Biochemist: A tyrosine on a target helix, with hydrophobic binder side chains gathered against it, is the landmark of this site. The target is a DUF2764 domain-containing protein from Spirochaetota, and the binder is an 84-residue minibinder.

The target sequence is MSSYYYFVATLPSLQATASAPPIAYGEFLDRASRFLSAKDDATLRGARLFIPEDGSFPTAVDSSPLLSRYYRWELSLRNELARLRAGRLQKPADRHVKPGEPEWDGVKTAQAAFQGDDPLQGELLLERERWAFVESLSVNKFFDIENLVAYALLLQVLERRARFTVERGQEGYRTVYASILETADYRDESGEKA

The starting binder is MSRKDYTIAELKELVLEEFSTPESSPLTPENLERGVEFLVEYMGVSELDAMGGIGAAFSMLIDPDDLPDVLEMAINVLKYYAEQ

Here is the predicted structure of the unmutated complex.
């Protein structure tokens, strides 16, 4: 098992309440690549905060039990959120629910976040629980690849939360709108030729 | 004319009334524009702030499918930032 004591010692502390990441995610990965073995670097780069839309787990889980456990929790959380949202609109949830055995802590977290009438407080609860869950998985991981995987996940949580502002949202709206419009234009042309 | 201060619960009821049909709930360019107009009319925010609230909602929600979910989140975001 490789030990990355020197690299870990150079990293800024992450705090759940921080308004912005203390180091950019891309810079963290670039620094890591200078110290990590090729295998561990590939594992770290595969440790994304969310699984792909098709529900498949990336191959990084084969070399990271921490990431495998995190994704099982994340999938259960995501599936339960999909069920709860569809149920409120009286729609089937089948399209977004992915196969997998439910992980109870993820299910309970989704249910707690969905309670009440304040979706912002629900998302803040999800962020706190995601942070706490990743931290719980990193217990007894000190200077190894698993410690760095947890650090990467927490750094991505901070990056995502930094986008939760009205100012950043204006740019996000334009991006989403343009993406939807482009898909509609492509669909019309393809549909006629099909 | 929107001199009434709507509670979050009242705004959510209005969202469901206007955006829960098969025609109004999909995330299309037309429906997003109607969502912006809704927020401007019922919350009294600027068009840029309404767009900002919707964009923030897209950043916060995991895999949003339907406009009502996006608008309910946007309402809470806009209320939260109005208190800053």
């Amino acid at each position: 098992m490789s030990s990355y004591y020197y690299f870990v010692a150079t990293l800024p502390s992450l705090q759940a309440t921080a308004s912005a990441p203390p180091i950019a995610y891309g810079e963290f990965l670039d620094r890591a690549s200078r110290f990590l073995s090729a295998k561990d670097d590939a594992t770290l780069r595969g440790a994304r905060l969310f699984i792909p839309e098709d529900g498949s787990f990336p191959t990084a889980v084969d070399s990271s039990p921490l990431l495998s456990r995190y994704y099982r929790w994340e999938l259960s959380l995501r599936n339960e959120l999909a069920r709860l949202r569809a149920g409120r609109l009286q729609k089937p949830a089948d399209r977004h629910v992915k196969p997998g055995e439910p992980e109870w802590d993820g299910v309970k977290t989704a249910q707690a976040a969905f309670q009440g009438d304040d979706p912002l407080q629900g998302e803040l609860l999800l962020e706190r629980e995601r942070w706490a869950f990743v931290e719980s998985l990193s217990v007894n991981k000190f200077f190894d690849i698993e410690n760095l995987v947890a650090y990467a996940l927490l750094l991505q949580v901070l990056e995502r939360r930094a986008r939760f502002t009205v100012e950043r949202g204006q740019e996000g709206y334009r991006t989403v709108y343009a993406s939807i419009l482009e898909t509609a234009d492509y669909r019309d042309e393809s549909g006629e030729k099909a | 004319m929107s001199r009434k201060d709507y509670t979050i619960a009242e705004l959510k009821e209005l969202v469901l009334e206007e955006f829960s049909t098969p025609e109004s709930s999909p995330l299309t360019p037309e429906n997003l524009e109607r969502g912006v107009e809704f927020l401007v009319e019922y919350m009294g925010v600027s068009e840029l702030d309404a767009m900002g609230g919707i964009g923030a909602a897209f950043s916060m929600l995991i895999d949003p499918d339907d406009l009502p979910d996006v608008l309910e989140m946007a309402i809470n975001v806009l209320k939260y930032y109005a208190e800053q």

Structural biologist: That tyrosine is Y173. Every structure and binding effect we discuss comes from computation, not measurement. Each candidate is compared with the baseline, the best design so far.

Biochemist: What does the binder mutation I54Y do?

Structural biologist: Predicted binding is reduced. I54, in binder helix 3, rests against target Y173, and with tyrosine there the binder cannot be placed confidently. The larger, more polar ring probably fits poorly in a space that suits isoleucine.

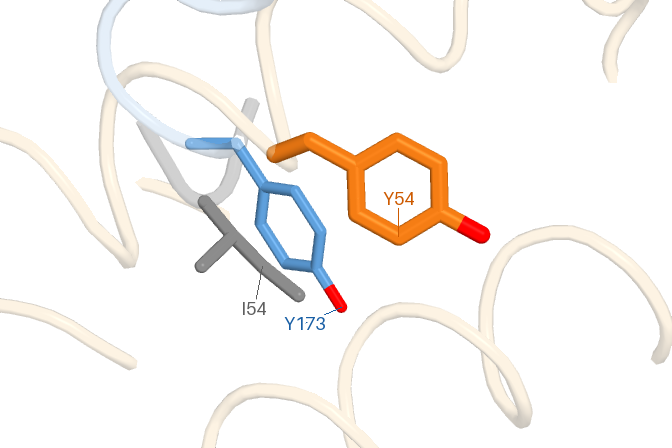
I54Y overlaid on the baseline pose, with the old side chain gray, the new one orange and target Y173 blue. In every panel, a dashed line is a polar contact in that particular model; the text follows the consensus of the predictions, so the two can differ.

Biochemist: How about D66N, in a binder loop?

Structural biologist: Predicted binding is essentially unchanged, so the baseline stands. Asparagine still packs against target L89 but, being neutral, gives up the salt bridge to target K91. That charge pair appears dispensable.

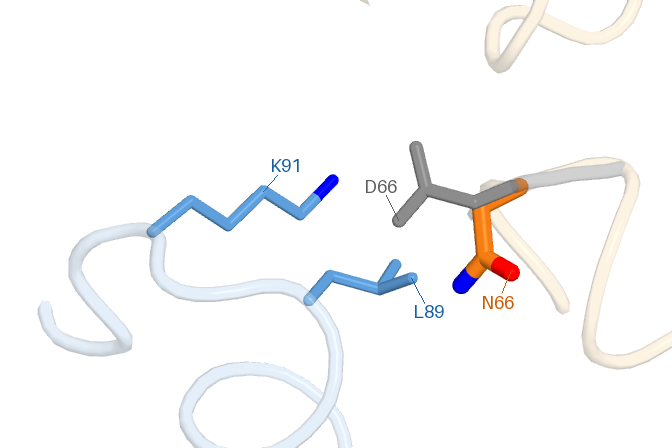
D66N beside target L89 and K91.

Biochemist: And G55H, in helix 3?

Structural biologist: This candidate is predicted to bind far worse. The glycine only grazes target G169, G172 and Y173, and histidine leaves no reliable binding arrangement. Glycines let helices approach closely, so light contact may mean there is little room for a side chain.

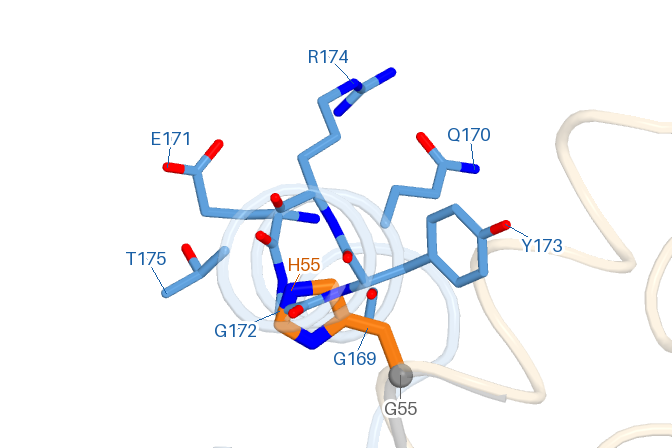
G55H overlaid on the baseline pose, with target G169 through T175.

Biochemist: What happens in helix 2 with E33M?

Structural biologist: It reduces predicted binding. The glutamate packs against target Y177 and hydrogen-bonds to it, whereas the methionine complex is uncertain. A plausible cause is losing a good acceptor for the tyrosine hydroxyl.

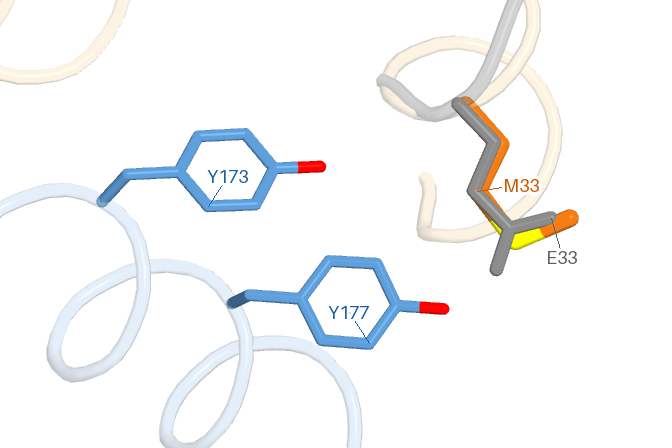
E33M with target Y173 and Y177.

Biochemist: What about Y81E, in helix 4?

Structural biologist: Predicted binding is improved, and Y81E enters the baseline. The tyrosine hydrogen-bonds to the backbone of target F164 and leans on target V166. Glutamate keeps that packing, adds target T165 and bonds to the V166 backbone instead. Its carboxylate may suit an exposed backbone amide in this target loop.

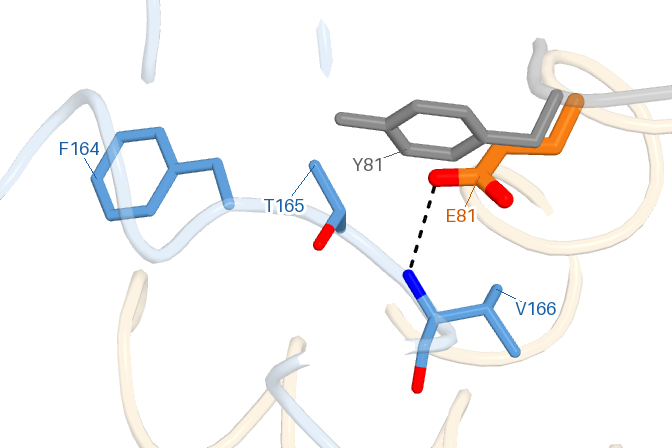
Y81E beside target F164, T165 and V166.

Biochemist: How does L16S fare in helix 1?

Structural biologist: It leaves predicted binding about the same and is not kept. Leucine just brushes target R88 and L89, and serine makes no consistent contact. Binder K12 also loses its bond to the target D117 backbone, and binder D66 its packing against L89, at no evident cost.

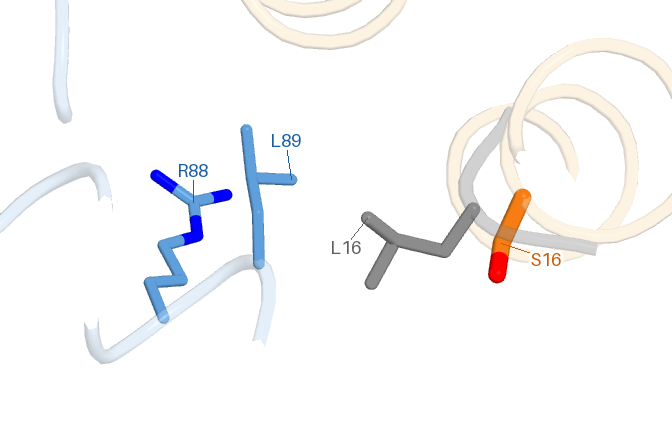
L16S with target R88 and L89.

Biochemist: What does G52R do in helix 3?

Structural biologist: Predicted binding is greatly reduced. The glycine lies lightly against target T165, V166, G169 and Q170, and with arginine no dependable pose emerges. I infer that the long side chain crowds a close approach between the proteins.

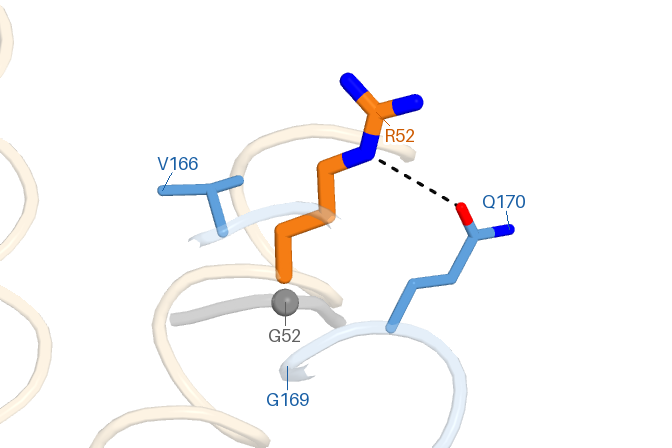
G52R near target V166, G169 and Q170.

Biochemist: And E33D?

Structural biologist: Predicted binding is effectively unchanged, so glutamate stays. Aspartate preserves both the hydrogen bond and the packing with target Y177, although binder D63 stops packing against target R78. Alongside E33M, this suggests that the carboxylate matters more than side-chain length.

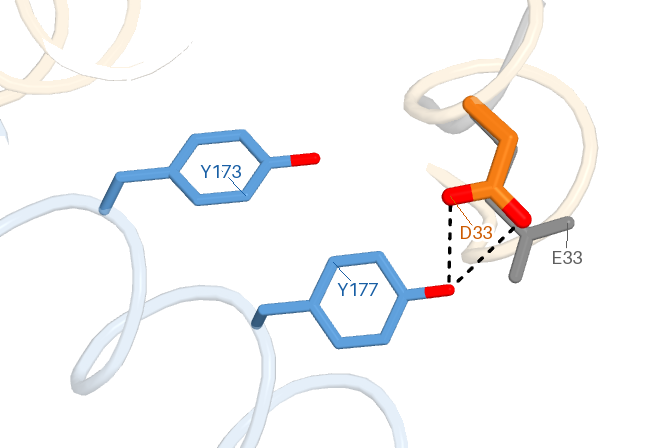
E33D with target Y173 and Y177.

Biochemist: What comes of G55W?

Structural biologist: It is predicted to bind much worse. The glycine's faint contacts with target G169, G172 and Y173 give way to a complex that cannot be modelled confidently. As with histidine, the ring probably holds the helices apart.

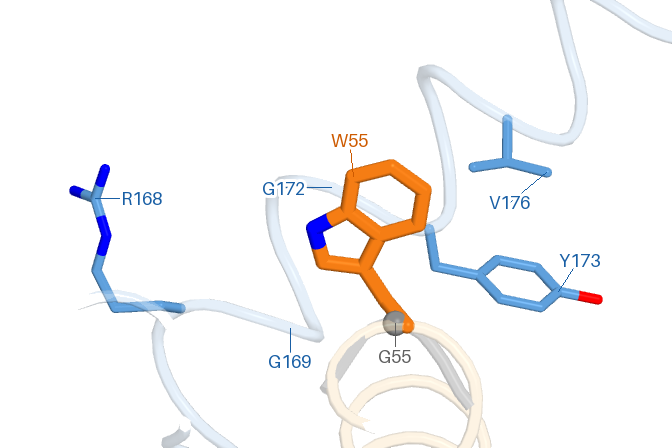
G55W among target R168, G169, G172, Y173 and V176.

Biochemist: Further along helix 3, what about S59V?

Structural biologist: There is no real change in predicted binding, and the baseline stays. Like serine, valine packs against target F164 and bonds through its own backbone to target R160. It adds packing against target R163 without apparent benefit.

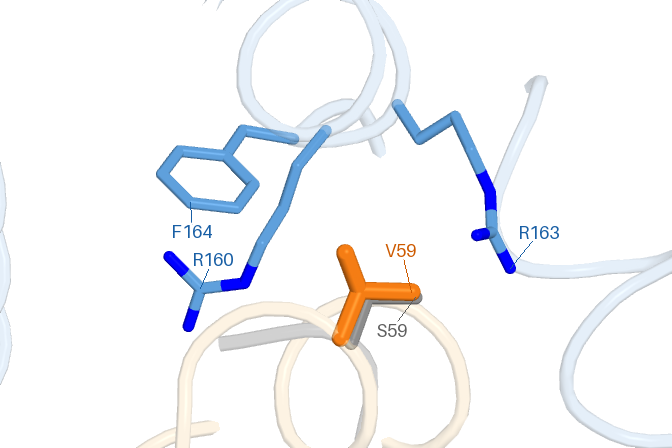
S59V with target R160, R163 and F164.

Biochemist: And S59N?

Structural biologist: Predicted binding is greatly improved, making Y81E/S59N the baseline. Asparagine retains the backbone bond to target R160, packs against target R163 instead of F164, and hydrogen-bonds to the R163 backbone. Binder E72 also gains contact with target P119. Since valine reaches R163 without helping, the new hydrogen bond is the likelier cause, perhaps because the amide extends further than serine's hydroxyl.

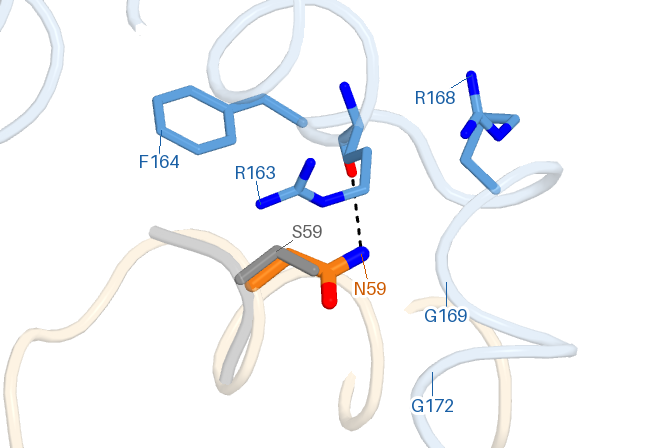
S59N with target R163, F164, R168, G169 and G172.

Biochemist: How does E81T compare?

Structural biologist: This candidate is predicted to bind worse, so glutamate remains. Threonine still touches target V166 but loses the bond to its backbone and the packing against target T165. Binder P68 also loses contact with target L89. Threonine may be too short to make glutamate's hydrogen bond.

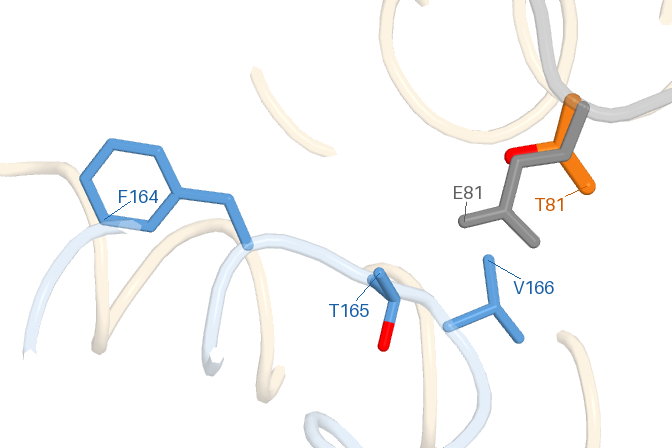
E81T beside target F164, T165 and V166.

Biochemist: What about N76S, also in helix 4?

Structural biologist: It is predicted to bind better, and the baseline becomes Y81E/S59N/N76S. In the preceding baseline, asparagine only packs against target P119. Serine keeps that contact, packs against target L120, and hydrogen-bonds to target D118 and the L120 backbone. Elsewhere, binder L61, E72 and M73 lose packing against target E123, P119 and L120, respectively. Asparagine also reaches D118 and L120 in the starting design, so the backbone bond is what sets serine apart. Its small hydroxyl may nestle better at the start of this target helix.

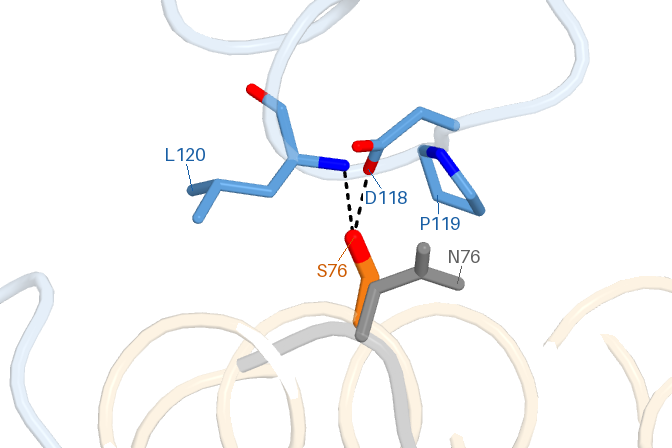
N76S with target D118, P119 and L120.

Biochemist: What does P68E do earlier in helix 4?

Structural biologist: Predicted binding stays about level, and proline is retained. Either residue packs against target L89. Binder S25 gains a hydrogen bond to target K91, but binder K12 comes near the like-charged target R88, and the backbone of binder I62 loses its bond to target R85. These shifts may offset one another.

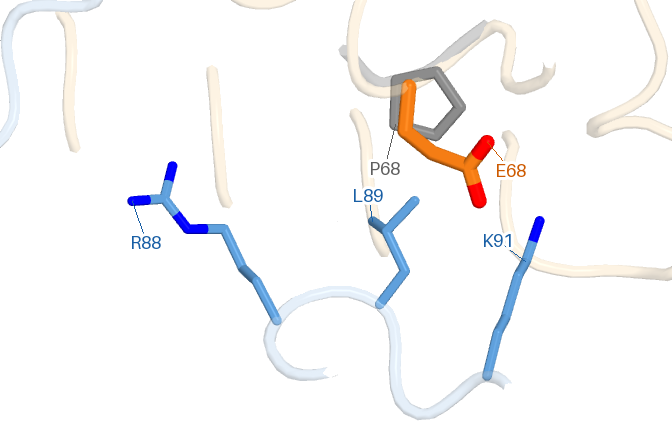
P68E near target R88, L89 and K91.

Biochemist: And P29K, in helix 2?

Structural biologist: The mutation leaves predicted binding practically unchanged and is not carried forward. Proline lies against target Y177, I180 and L181, and lysine keeps all but L181. Its hydrocarbon stem can probably stand in for much of the ring.

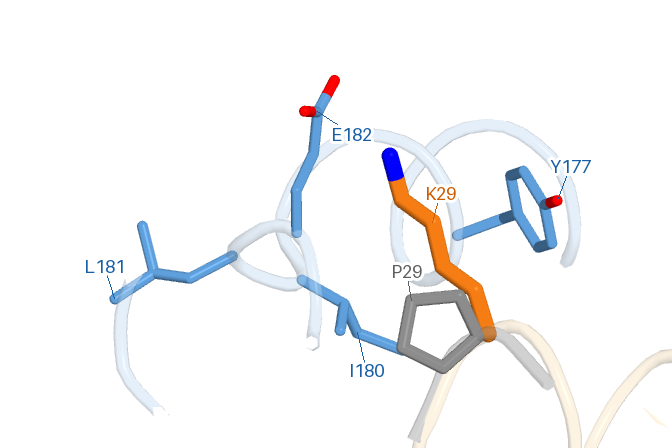
P29K with target Y177, I180, L181 and E182.

Biochemist: What happens with G52I?

Structural biologist: Predicted binding is sharply reduced. Isoleucine packs against target V166 and Q170, which glycine merely skims. However, binder N59 loses its hydrogen bonds to target R160 and R163, binder D49 leaves V166, and binder K12 nears the positive target R88. New packing of binder I8 against target D118 and binder M73 against target L120 does not compensate. As with arginine, bulk here probably pushes helix 3 out of position.

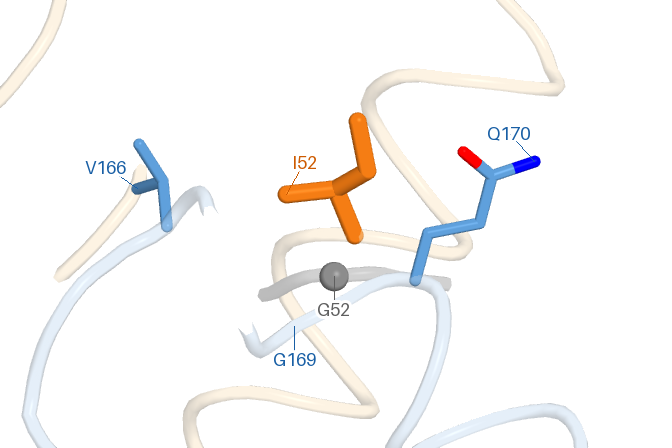
G52I near target V166, G169 and Q170.

Biochemist: Which design is best overall?

Structural biologist: Y81E/S59N/N76S, which has a confidently modelled interface and is predicted to bind far better than the start.

Its sequence is MSRKDYTIAELKELVLEEFSTPESSPLTPENLERGVEFLVEYMGVSELDAMGGIGAAFNMLIDPDDLPDVLEMAISVLKYEAEQ

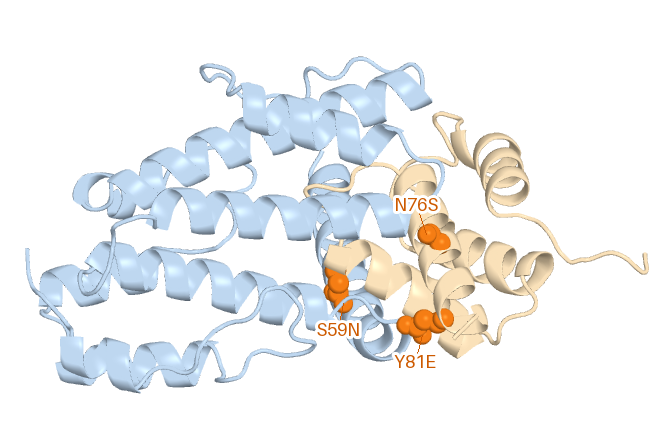
The whole final complex, with the target pale blue, the binder pale orange and the Y81E/S59N/N76S side chains as orange spheres.

Biochemist: So what does this target want from a binder?

Structural biologist: The predictions favor polar side chains that reach the target's backbone: asparagine at binder position 59 for R163, serine at 76 for L120 and glutamate at 81 for V166. They also favor a carboxylate at 33 facing target Y177, isoleucine at 54 against target Y173, and glycine at 52 and 55, where the chains run close.

In the final model, binder V36, M51, F58, M60 and M73 add hydrophobic packing, while binder D63 pairs with target R78, and binder D69 and E72 with target R88, though no candidate tests these positions. Binder positions 16, 29, 66 and 68 tolerate the mutations tried. The predictions argue against methionine at 33, tyrosine at 54, threonine at 81 and, above all, bulky side chains at 52 or 55.